Designing a minibinder for a Pectobacterium DUF3085 domain-containing protein

A tryptophan on a β-strand is the landmark of this site on the DUF3085 domain-containing protein from Pectobacterium. Other aromatic rings and several charged side chains surround it.

Target sequence: MIRLNKMELSDLSLSDYSVSSMTLSADHKTITLHADGATLFSINEMGDIFDSCDLIIESPNEIKISLYDHEEKKWMDNTVGDVLKDVCELLIDDDIFLRGFGLNTGMWMEIKILKPTDVTAILN

Starting minibinder, 78 residues: MFKLEYGLLNPSKYTPKELEIIVEHANERLKKYPAERLIPFLESIIEEMKKEPDENGEVSKKIDVLRKLLEKAKERLQ

This is the structural model for those sequences.
């Protein structure tokens, strides 16, 4: 088990793995994303492989979810309520961007998580 | 330190359409990734894909997508 703080997350990749769940806590303060693996590139270019990842995001100001319709070449709101199948791109800065394909639509999906107060990952 | 190389461009995971979407829309990572590391990575992937049977032209389509990205990366060095 390894716990990563925000500054250590730049070397984390989830792109080879599937999202098993993404939940918002009952108090609406904690987002938890579970993935069935992770690769960490902190020490070597080939990376260290883990069997699971919990990405824990605290107290975001706002969450924006968009779907990209490749045929229409247009972004749209996630009114259909799709969820991430995978995380092809994970960008962690002041805001967090999760980009991947939607499980139900197959559309490219972006989840923008604005100004969380903390972000951590637990790798097993 | 270079997490782009590992899975974002995994051709065995994605269809040609999905790979095209990734190359189009994961542009912050691709634009900022060092070209001198991206180029040999793409060349290695393309060489491995050429060894695969191409039953429906899907392998060729994926190679075309990766070659466009490779050309852009080479332009960045100039």
């Amino acid at each position: 088990m390894i716990r990563l703080n925000k500054m250590e997350l730049s070397d984390l990749s989830l792109s080879d793995y599937s999202v098993s769940s993404m939940t918002l806590s009952a108090d609406h303060k904690t987002i938890t994303l579970h993935a069935d693996g992770a690769t960490l590139f902190s020490i070597n270019e080939m990376g260290d492989i883990f069997d699971s990842c919990d990405l824990i995001i605290e107290s975001p100001n706002e969450i924006k979810i968009s779907l990209y319709d490749h045929e229409e070449k247009k972004w749209m709101d996630n009114t259909v309520g799709d969820v991430l199948k995978d995380v092809c791109e994970l960008l962690i800065d002041d805001d967090i961007f999760l980009r991947g394909f939607g499980l139900n639509t197959g559309m490219w999906m972006e989840i923008k998580i604005l100004k969380p107060t903390d972000v951590t990952a637990i790798l097993n | 330190m270079f997490k782009l190389e590992y899975g974002l461009l995994n051709p065995s995971k994605y269809t040609p359409k999905e790979l095209e979407i990734i190359v189009e829309h994961a542009n912050e990572r691709l634009k900022k990734y060092p070209a001198e590391r991206l180029i040999p990575f793409l060349e290695s992937i393309i060489e491995e894909m050429k060894k695969e049977p191409d039953e429906n032209g899907e392998v060729s389509k994926k190679i075309d997508v990766l070659r466009k990205l490779l050309e852009k990366a080479k332009e960045r060095l100039q």

That tryptophan is target Trp108. At the start, the binder's second helix rests Ile21 and Ile22 against it and target Phe101, while the first helix reaches the loops bearing target Ser15 and Phe41. Below, residues belong to the binder unless marked as the target's. All structures and binding effects are computed rather than measured, and they may be mistaken.

1. Does p.Tyr6Lys improve the fit to the target? No, predicted binding is about the same. In helix 1, Tyr6 only grazes target Ser15, Asp16 and Phe41, and lysine merely brushes that aspartate. The ring seems to contribute little in this pose. The starting design remains the running best.

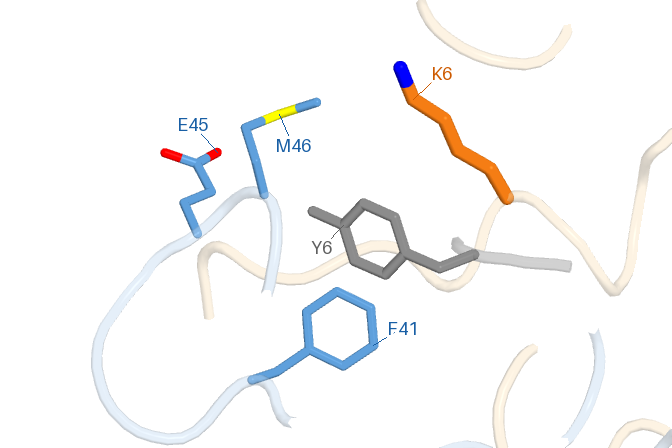
The p.Tyr6Lys site, with the old side chain gray, the new one orange, and target Phe41, Glu45 and Met46 blue. In every panel, a dashed line is a polar contact in that particular model; the description keeps to bonds found in a majority of the models.

2. Assume p.Glu18Ile + p.Glu24Leu + p.His25Tyr is introduced. Is binding predicted to drop? Yes, sharply. In helix 2, Glu18 lies against target Phe101, Glu24 skims target His70 and Lys73, and His25 meets target Tyr68 and Trp108. The mutant cannot be placed reliably. Removing two charges or enlarging a packed ring could each be responsible.

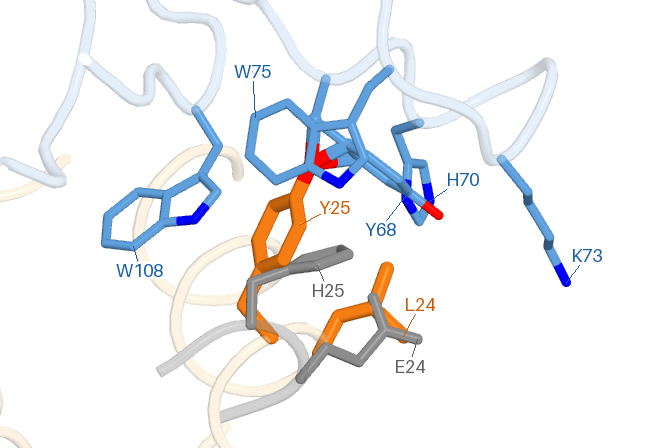
The p.Glu24Leu + p.His25Tyr sites with target Tyr68, His70, Lys73 and Trp108.

3. Is p.Leu9Lys worth pursuing? Not for binding here, which is predicted to stay about level. Leu9, in helix 1, has no steady partner, whereas lysine forms a salt bridge with target Asp16 and leans on target Phe41. The added contacts bring no clear benefit, and the substitution is set aside.

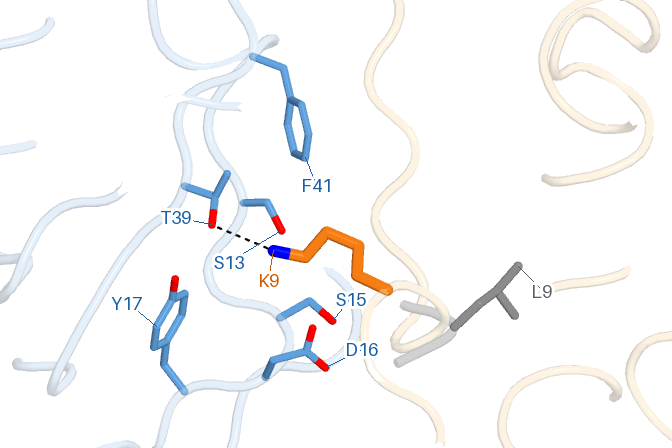
An overlay of p.Leu9Lys near target Ser15, Asp16 and Phe41.

4. What would you expect from p.Leu9Lys + p.Lys50Glu? Expect roughly unchanged binding. Lys9 again reaches target Phe41, this time without the salt bridge. Position 50, in helix 3, has no lasting contact with the target whichever charge it carries. The starting design stands.

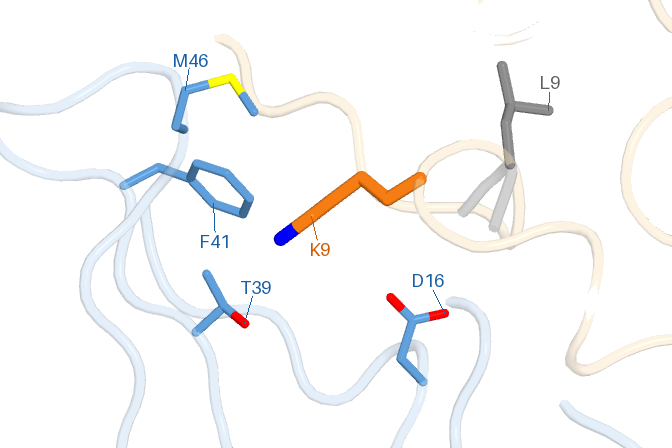
An overlay of p.Leu9Lys near target Asp16, Phe41 and Met46.

5. Would p.Gly7Ser + p.Tyr14Arg be expected to raise or lower binding? Raise it, most likely. Tyr14, in the loop after helix 1, lies on target Cys88 and Phe101. Arginine instead pairs with target Asp86 and hydrogen-bonds to the backbone of target Ser15, roles that suit its positive, donor-rich tip. Ser7 makes only light contact, as glycine does. The pose shifts, and Arg37 loses its salt bridge to target Glu45. Both substitutions enter the running best, their shares of the gain unresolved.

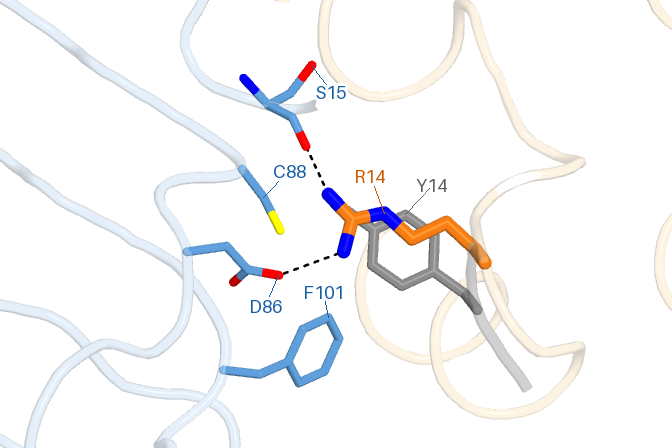
The p.Tyr14Arg site with target Ser15, Asp86, Cys88 and Phe101.

6. Does p.Glu18Lys improve complementarity? No, modelled binding worsens. In the running best, Glu18 now forms a salt bridge with target Lys85. Lysine still touches target Phe101 but sets two positive charges side by side. That repulsion may explain why the binder shifts and Arg14 loses both its polar links.

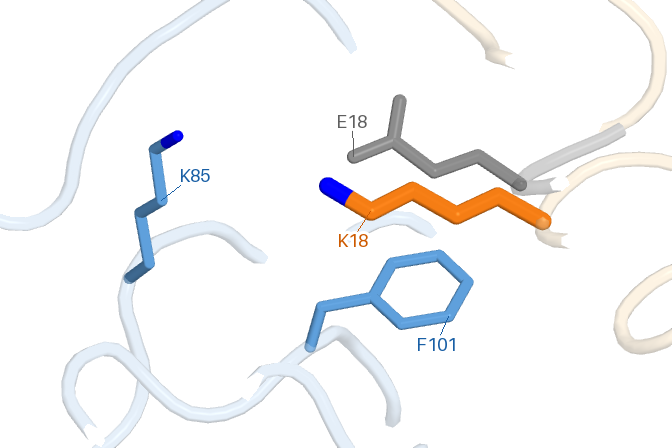
The p.Glu18Lys site with target Lys85 and Phe101.

7. Suppose p.Met1Lys + p.Leu9Lys + p.Lys50Glu is introduced. Is binding predicted to drop? No, it is predicted to rise. Lys9 gains contact with target Phe41, while positions 1 and 50 have no steady partners before or after. Compared with mutant 4, both the first residue and the background differ, so the gain cannot be assigned to Lys1 alone. All three substitutions are carried forward.

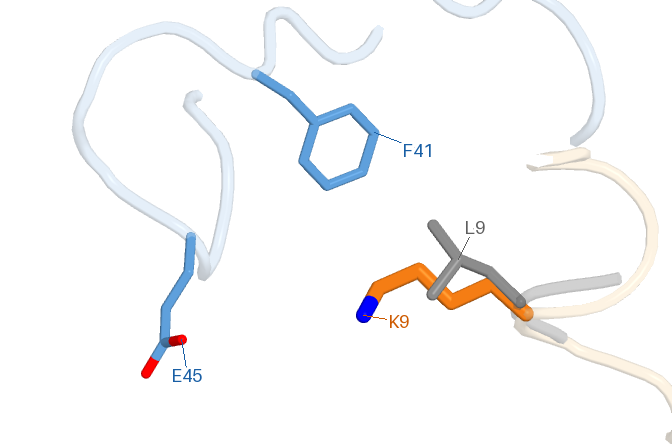
The p.Leu9Lys site with target Phe41 and Glu45.

8. Is p.Glu5Ile worth pursuing? Yes, it is predicted to bind better. Glu5, in helix 1, sits close to another acid, target Glu89. Isoleucine hardly touches that residue, so relief of charge repulsion is a likelier explanation than new packing. The substitution joins the running best, although the backbone of Tyr6 loses a hydrogen bond to target Ser15.

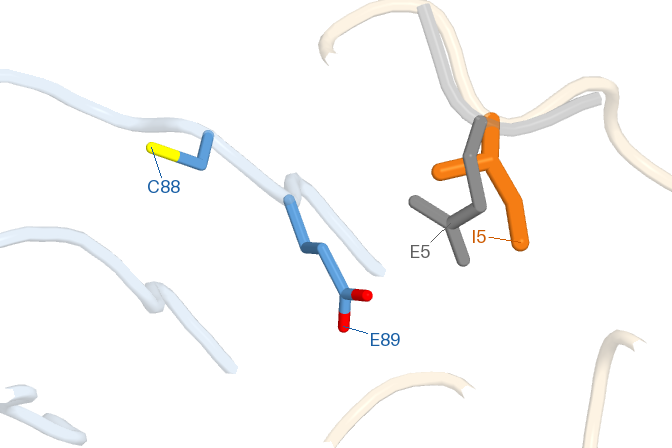
The p.Glu5Ile site with target Cys88 and Glu89.

9. What would you expect from p.Glu18Lys on this newer background? Expect much weaker binding. The acidic partner of target Lys85 again becomes a positive residue, and this time no dependable bound arrangement emerges. The gains elsewhere apparently cannot offset the charge reversal.

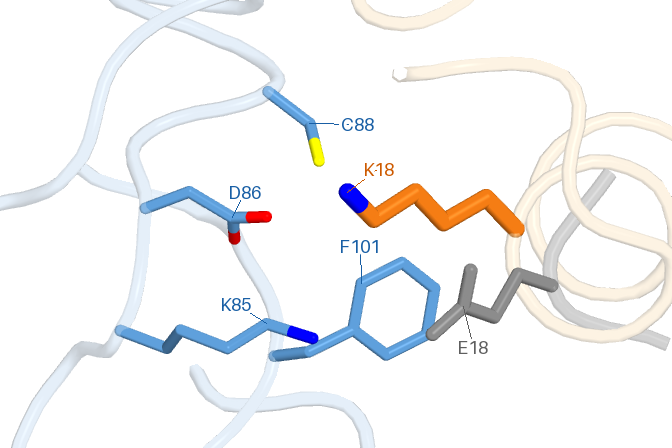
The p.Glu18Lys mutant laid onto the earlier pose, with target Lys85, Asp86 and Phe101.

10. Relative to the running best, would p.Arg14Tyr be expected to raise or lower binding? Lower it, most likely. Tyrosine keeps the hydrogen bond to target Ser15 and returns to target Cys88 and Phe101, but gives up the salt bridge with target Asp86. Lys13 takes over that acid without making good the loss. This single reversion supports arginine, probably because charge pairing here is worth more than ring packing.

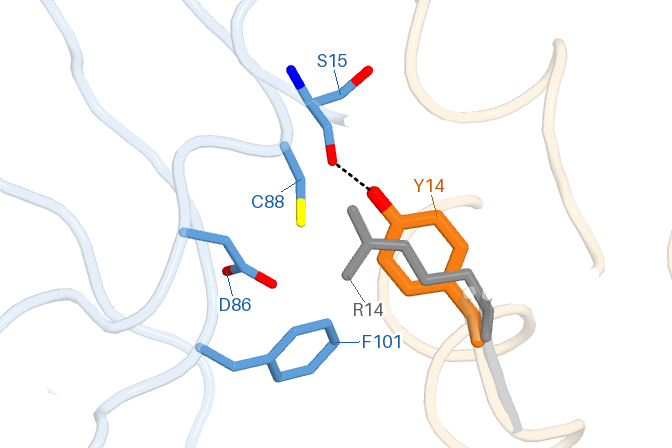
The p.Arg14Tyr site with target Ser15, Asp86, Cys88 and Phe101.

11. Does p.Arg14Tyr + p.Ala26Leu + p.Arg29Leu improve the fit? No, computed binding is far worse. Position 14 again loses target Asp86. In helix 2, Leu26 only grazes target Glu89, as alanine does, while Leu29 forfeits arginine's salt bridge to that acid and its packing on target Leu91. Losing a second charge pair plausibly deepens the fall, though Leu26 may contribute.

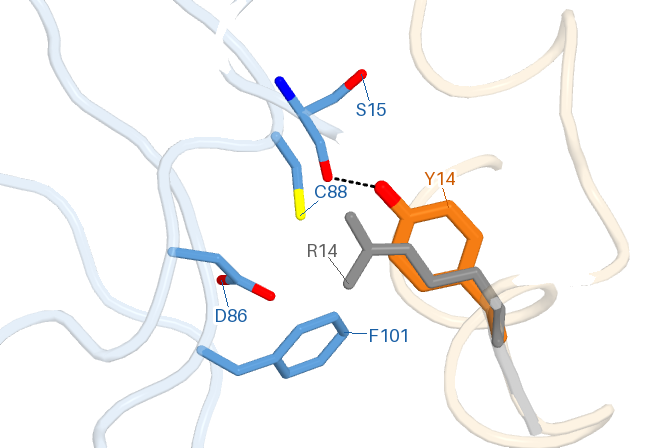
A view of p.Arg14Tyr among target Ser15, Asp86, Cys88 and Phe101.

12. Assume p.Tyr6Phe + p.Ser7Gly + p.Ile45Ala is introduced. Is binding predicted to drop? Yes, it is. Tyr6 now rests on target Ser13 and Phe41, and phenylalanine leaves both. Gly7 exchanges serine's packing on target Cys88 for backbone hydrogen bonds to target Ser15 and Cys88. Position 45, in helix 3, has no steady target contact, but shrinking it could loosen the fold. Any of the three might cause the decline.

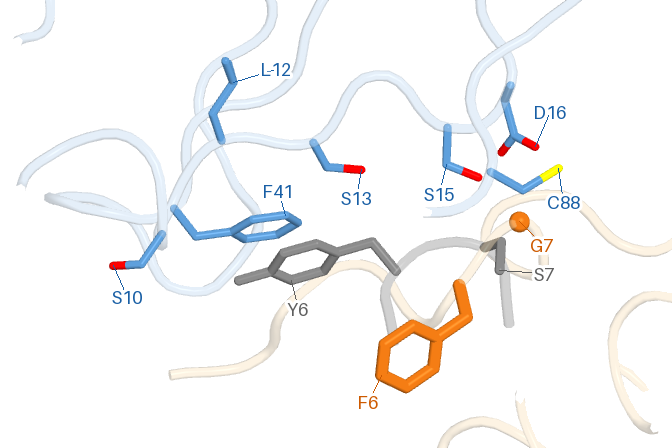
The p.Tyr6Phe + p.Ser7Gly sites with target Ser13, Ser15, Phe41 and Cys88.

13. Is p.Lys1Met + p.Glu20Leu worth pursuing? No, it is predicted to bind worse. The first residue only brushes the loop around target Asp11 in either form, and position 20, in helix 2, has no regular partner. Both substitutions replace a charge with a hydrophobic group, but the contacts do not explain the loss.

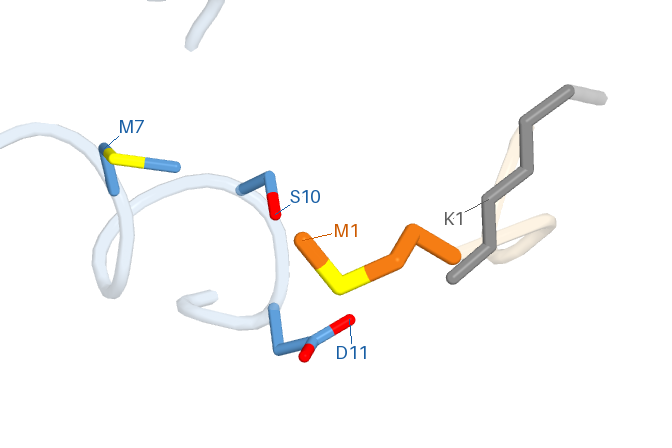
An overlay of p.Lys1Met near target Met7, Ser10 and Asp11.

14. What would you expect from p.Lys9Ala + p.Asn10Phe + p.Glu24Gln? Expect far weaker binding. In the running best, Lys9 lies on target Phe41, loop residue Asn10 hydrogen-bonds to target Asp16, and Glu24 pairs with target Lys73. The replacements lack, respectively, the reach, the polar group and the charge for those roles. The mutant's placement is too uncertain to show which loss matters most.

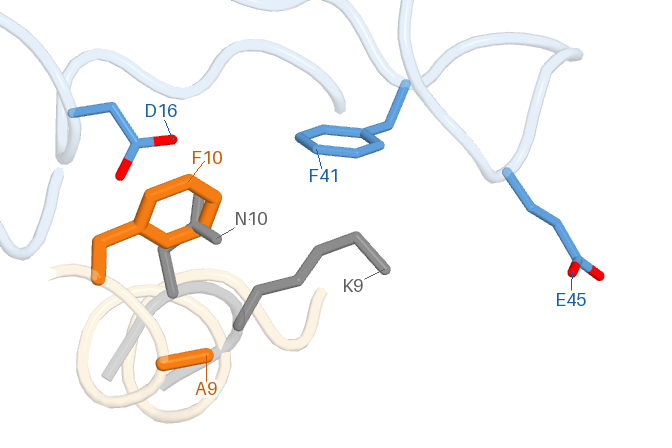
The p.Lys9Ala + p.Asn10Phe sites laid onto the earlier pose, with target Asp16, Phe41 and Glu45.

15. Would p.Lys9Arg + p.Arg14Tyr + p.Ala26Val be expected to raise or lower binding? Lower it, probably. Arg9 preserves the contact with target Phe41, and Val26 adds packing against target Glu89 and Trp108. However, Tyr14 cedes target Asp86 to Lys13, and Asn10 lets go of target Asp16. The result resembles mutant 10, so losing Arg14 may be explanation enough.

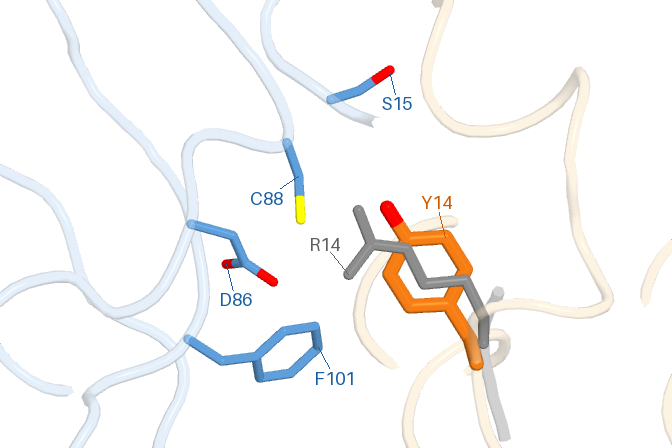
A close-up of p.Arg14Tyr beside target Ser15, Asp86, Cys88 and Phe101.

16. Does p.Glu18Ile improve complementarity? No, predicted binding falls steeply. A hydrophobic side chain might seem to suit target Phe101, but it cannot pair with target Lys85, and the mutant finds no reliable position. Since neutral and positive replacements both fare badly, the negative charge itself appears to matter. This substitution could also account for mutant 2.

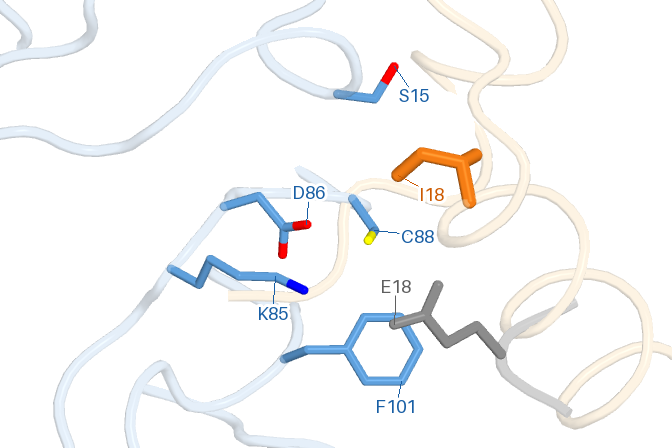
The p.Glu18Ile mutant laid onto the earlier pose, with target Lys85, Asp86 and Phe101.

17. Suppose p.Ile39Val is introduced. Is binding predicted to drop? No, it is predicted to rise. Neither side chain at this helix 3 position steadily touches the target. Elsewhere, Lys3 settles against target Glu89, and Leu4 gains packing on target Cys88 and a backbone hydrogen bond to target Glu89, while some other packing is lost. The smaller residue may let the helices settle differently, an indirect effect the contacts cannot confirm. Val39 is kept.

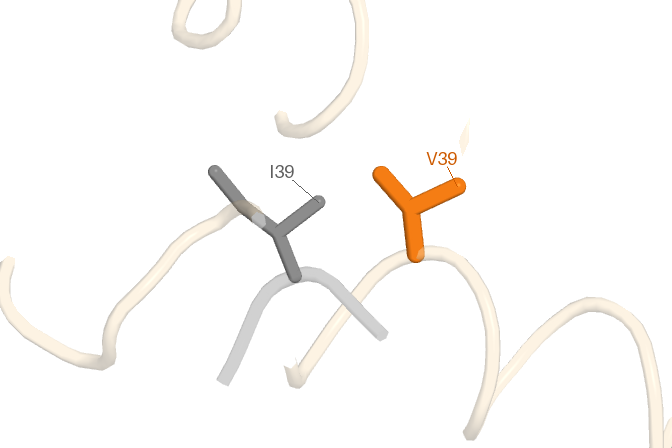
The p.Ile39Val site, with no target residue near enough to draw.

18. Is p.Lys9Arg + p.Glu18Gly + p.Arg29Lys worth pursuing? No, it is predicted to bind far worse. Arg9 still meets target Phe41, and Lys29 retains both the salt bridge to target Glu89 and the like-charge approach to target Arg99. Gly18 loses target Lys85 and most contact with target Phe101, and may also weaken the helix. It is the likeliest cause, though it is not tested alone.

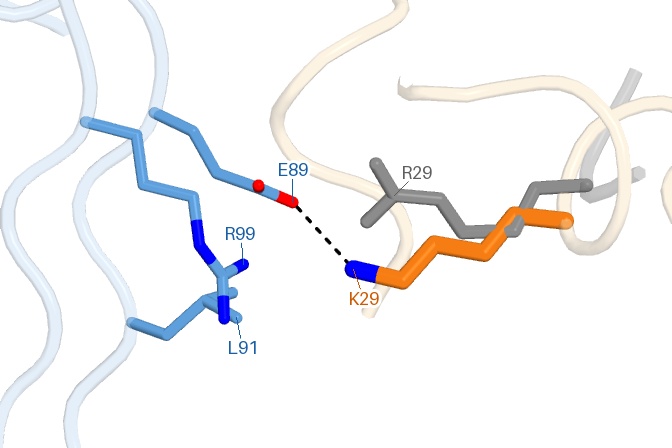
The p.Arg29Lys site with target Glu89, Leu91 and Arg99.

The best design overall is mutant 17, which carries p.Met1Lys + p.Glu5Ile + p.Gly7Ser + p.Leu9Lys + p.Tyr14Arg + p.Ile39Val + p.Lys50Glu. It is predicted to bind far better than the start, with a confidently modelled interface.

Final sequence: KFKLIYSLKNPSKRTPKELEIIVEHANERLKKYPAERLVPFLESIIEEMEKEPDENGEVSKKIDVLRKLLEKAKERLQ

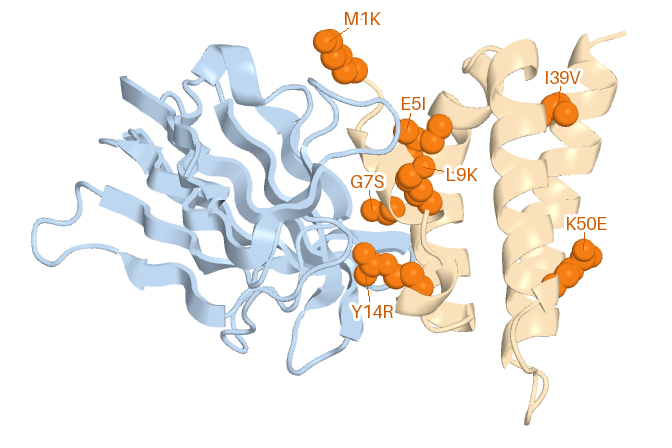
The whole final complex, with the target pale blue, the binder pale orange, and side chains that differ from the start as orange spheres.

The predictions favor a hydrophobic center bordered by matched charges. Ile21 and Ile22 cover target Phe101 and Trp108, and His25 meets target Tyr68 and Trp108, although none is varied alone. The firmest preferences are glutamate at position 18, facing target Lys85, and arginine at 14, reaching target Asp86 and Ser15. Combined substitutions give more tentative support to an acid at 24 for target Lys73, a positive residue at 29 for target Glu89, and a hydrogen-bonding side chain at 10 for target Asp16.

Along helix 1, the favored design places Lys3, Leu4 and Ser7 against the strand around target Cys88 and Glu89, with Tyr6 and Lys9 on target Phe41. Away from the interface, valine is preferred to isoleucine at 39. The predictions argue against an acid at position 5 beside target Glu89, a positive charge at 18, and trading the salt bridges at 14 or 18 for hydrophobic bulk.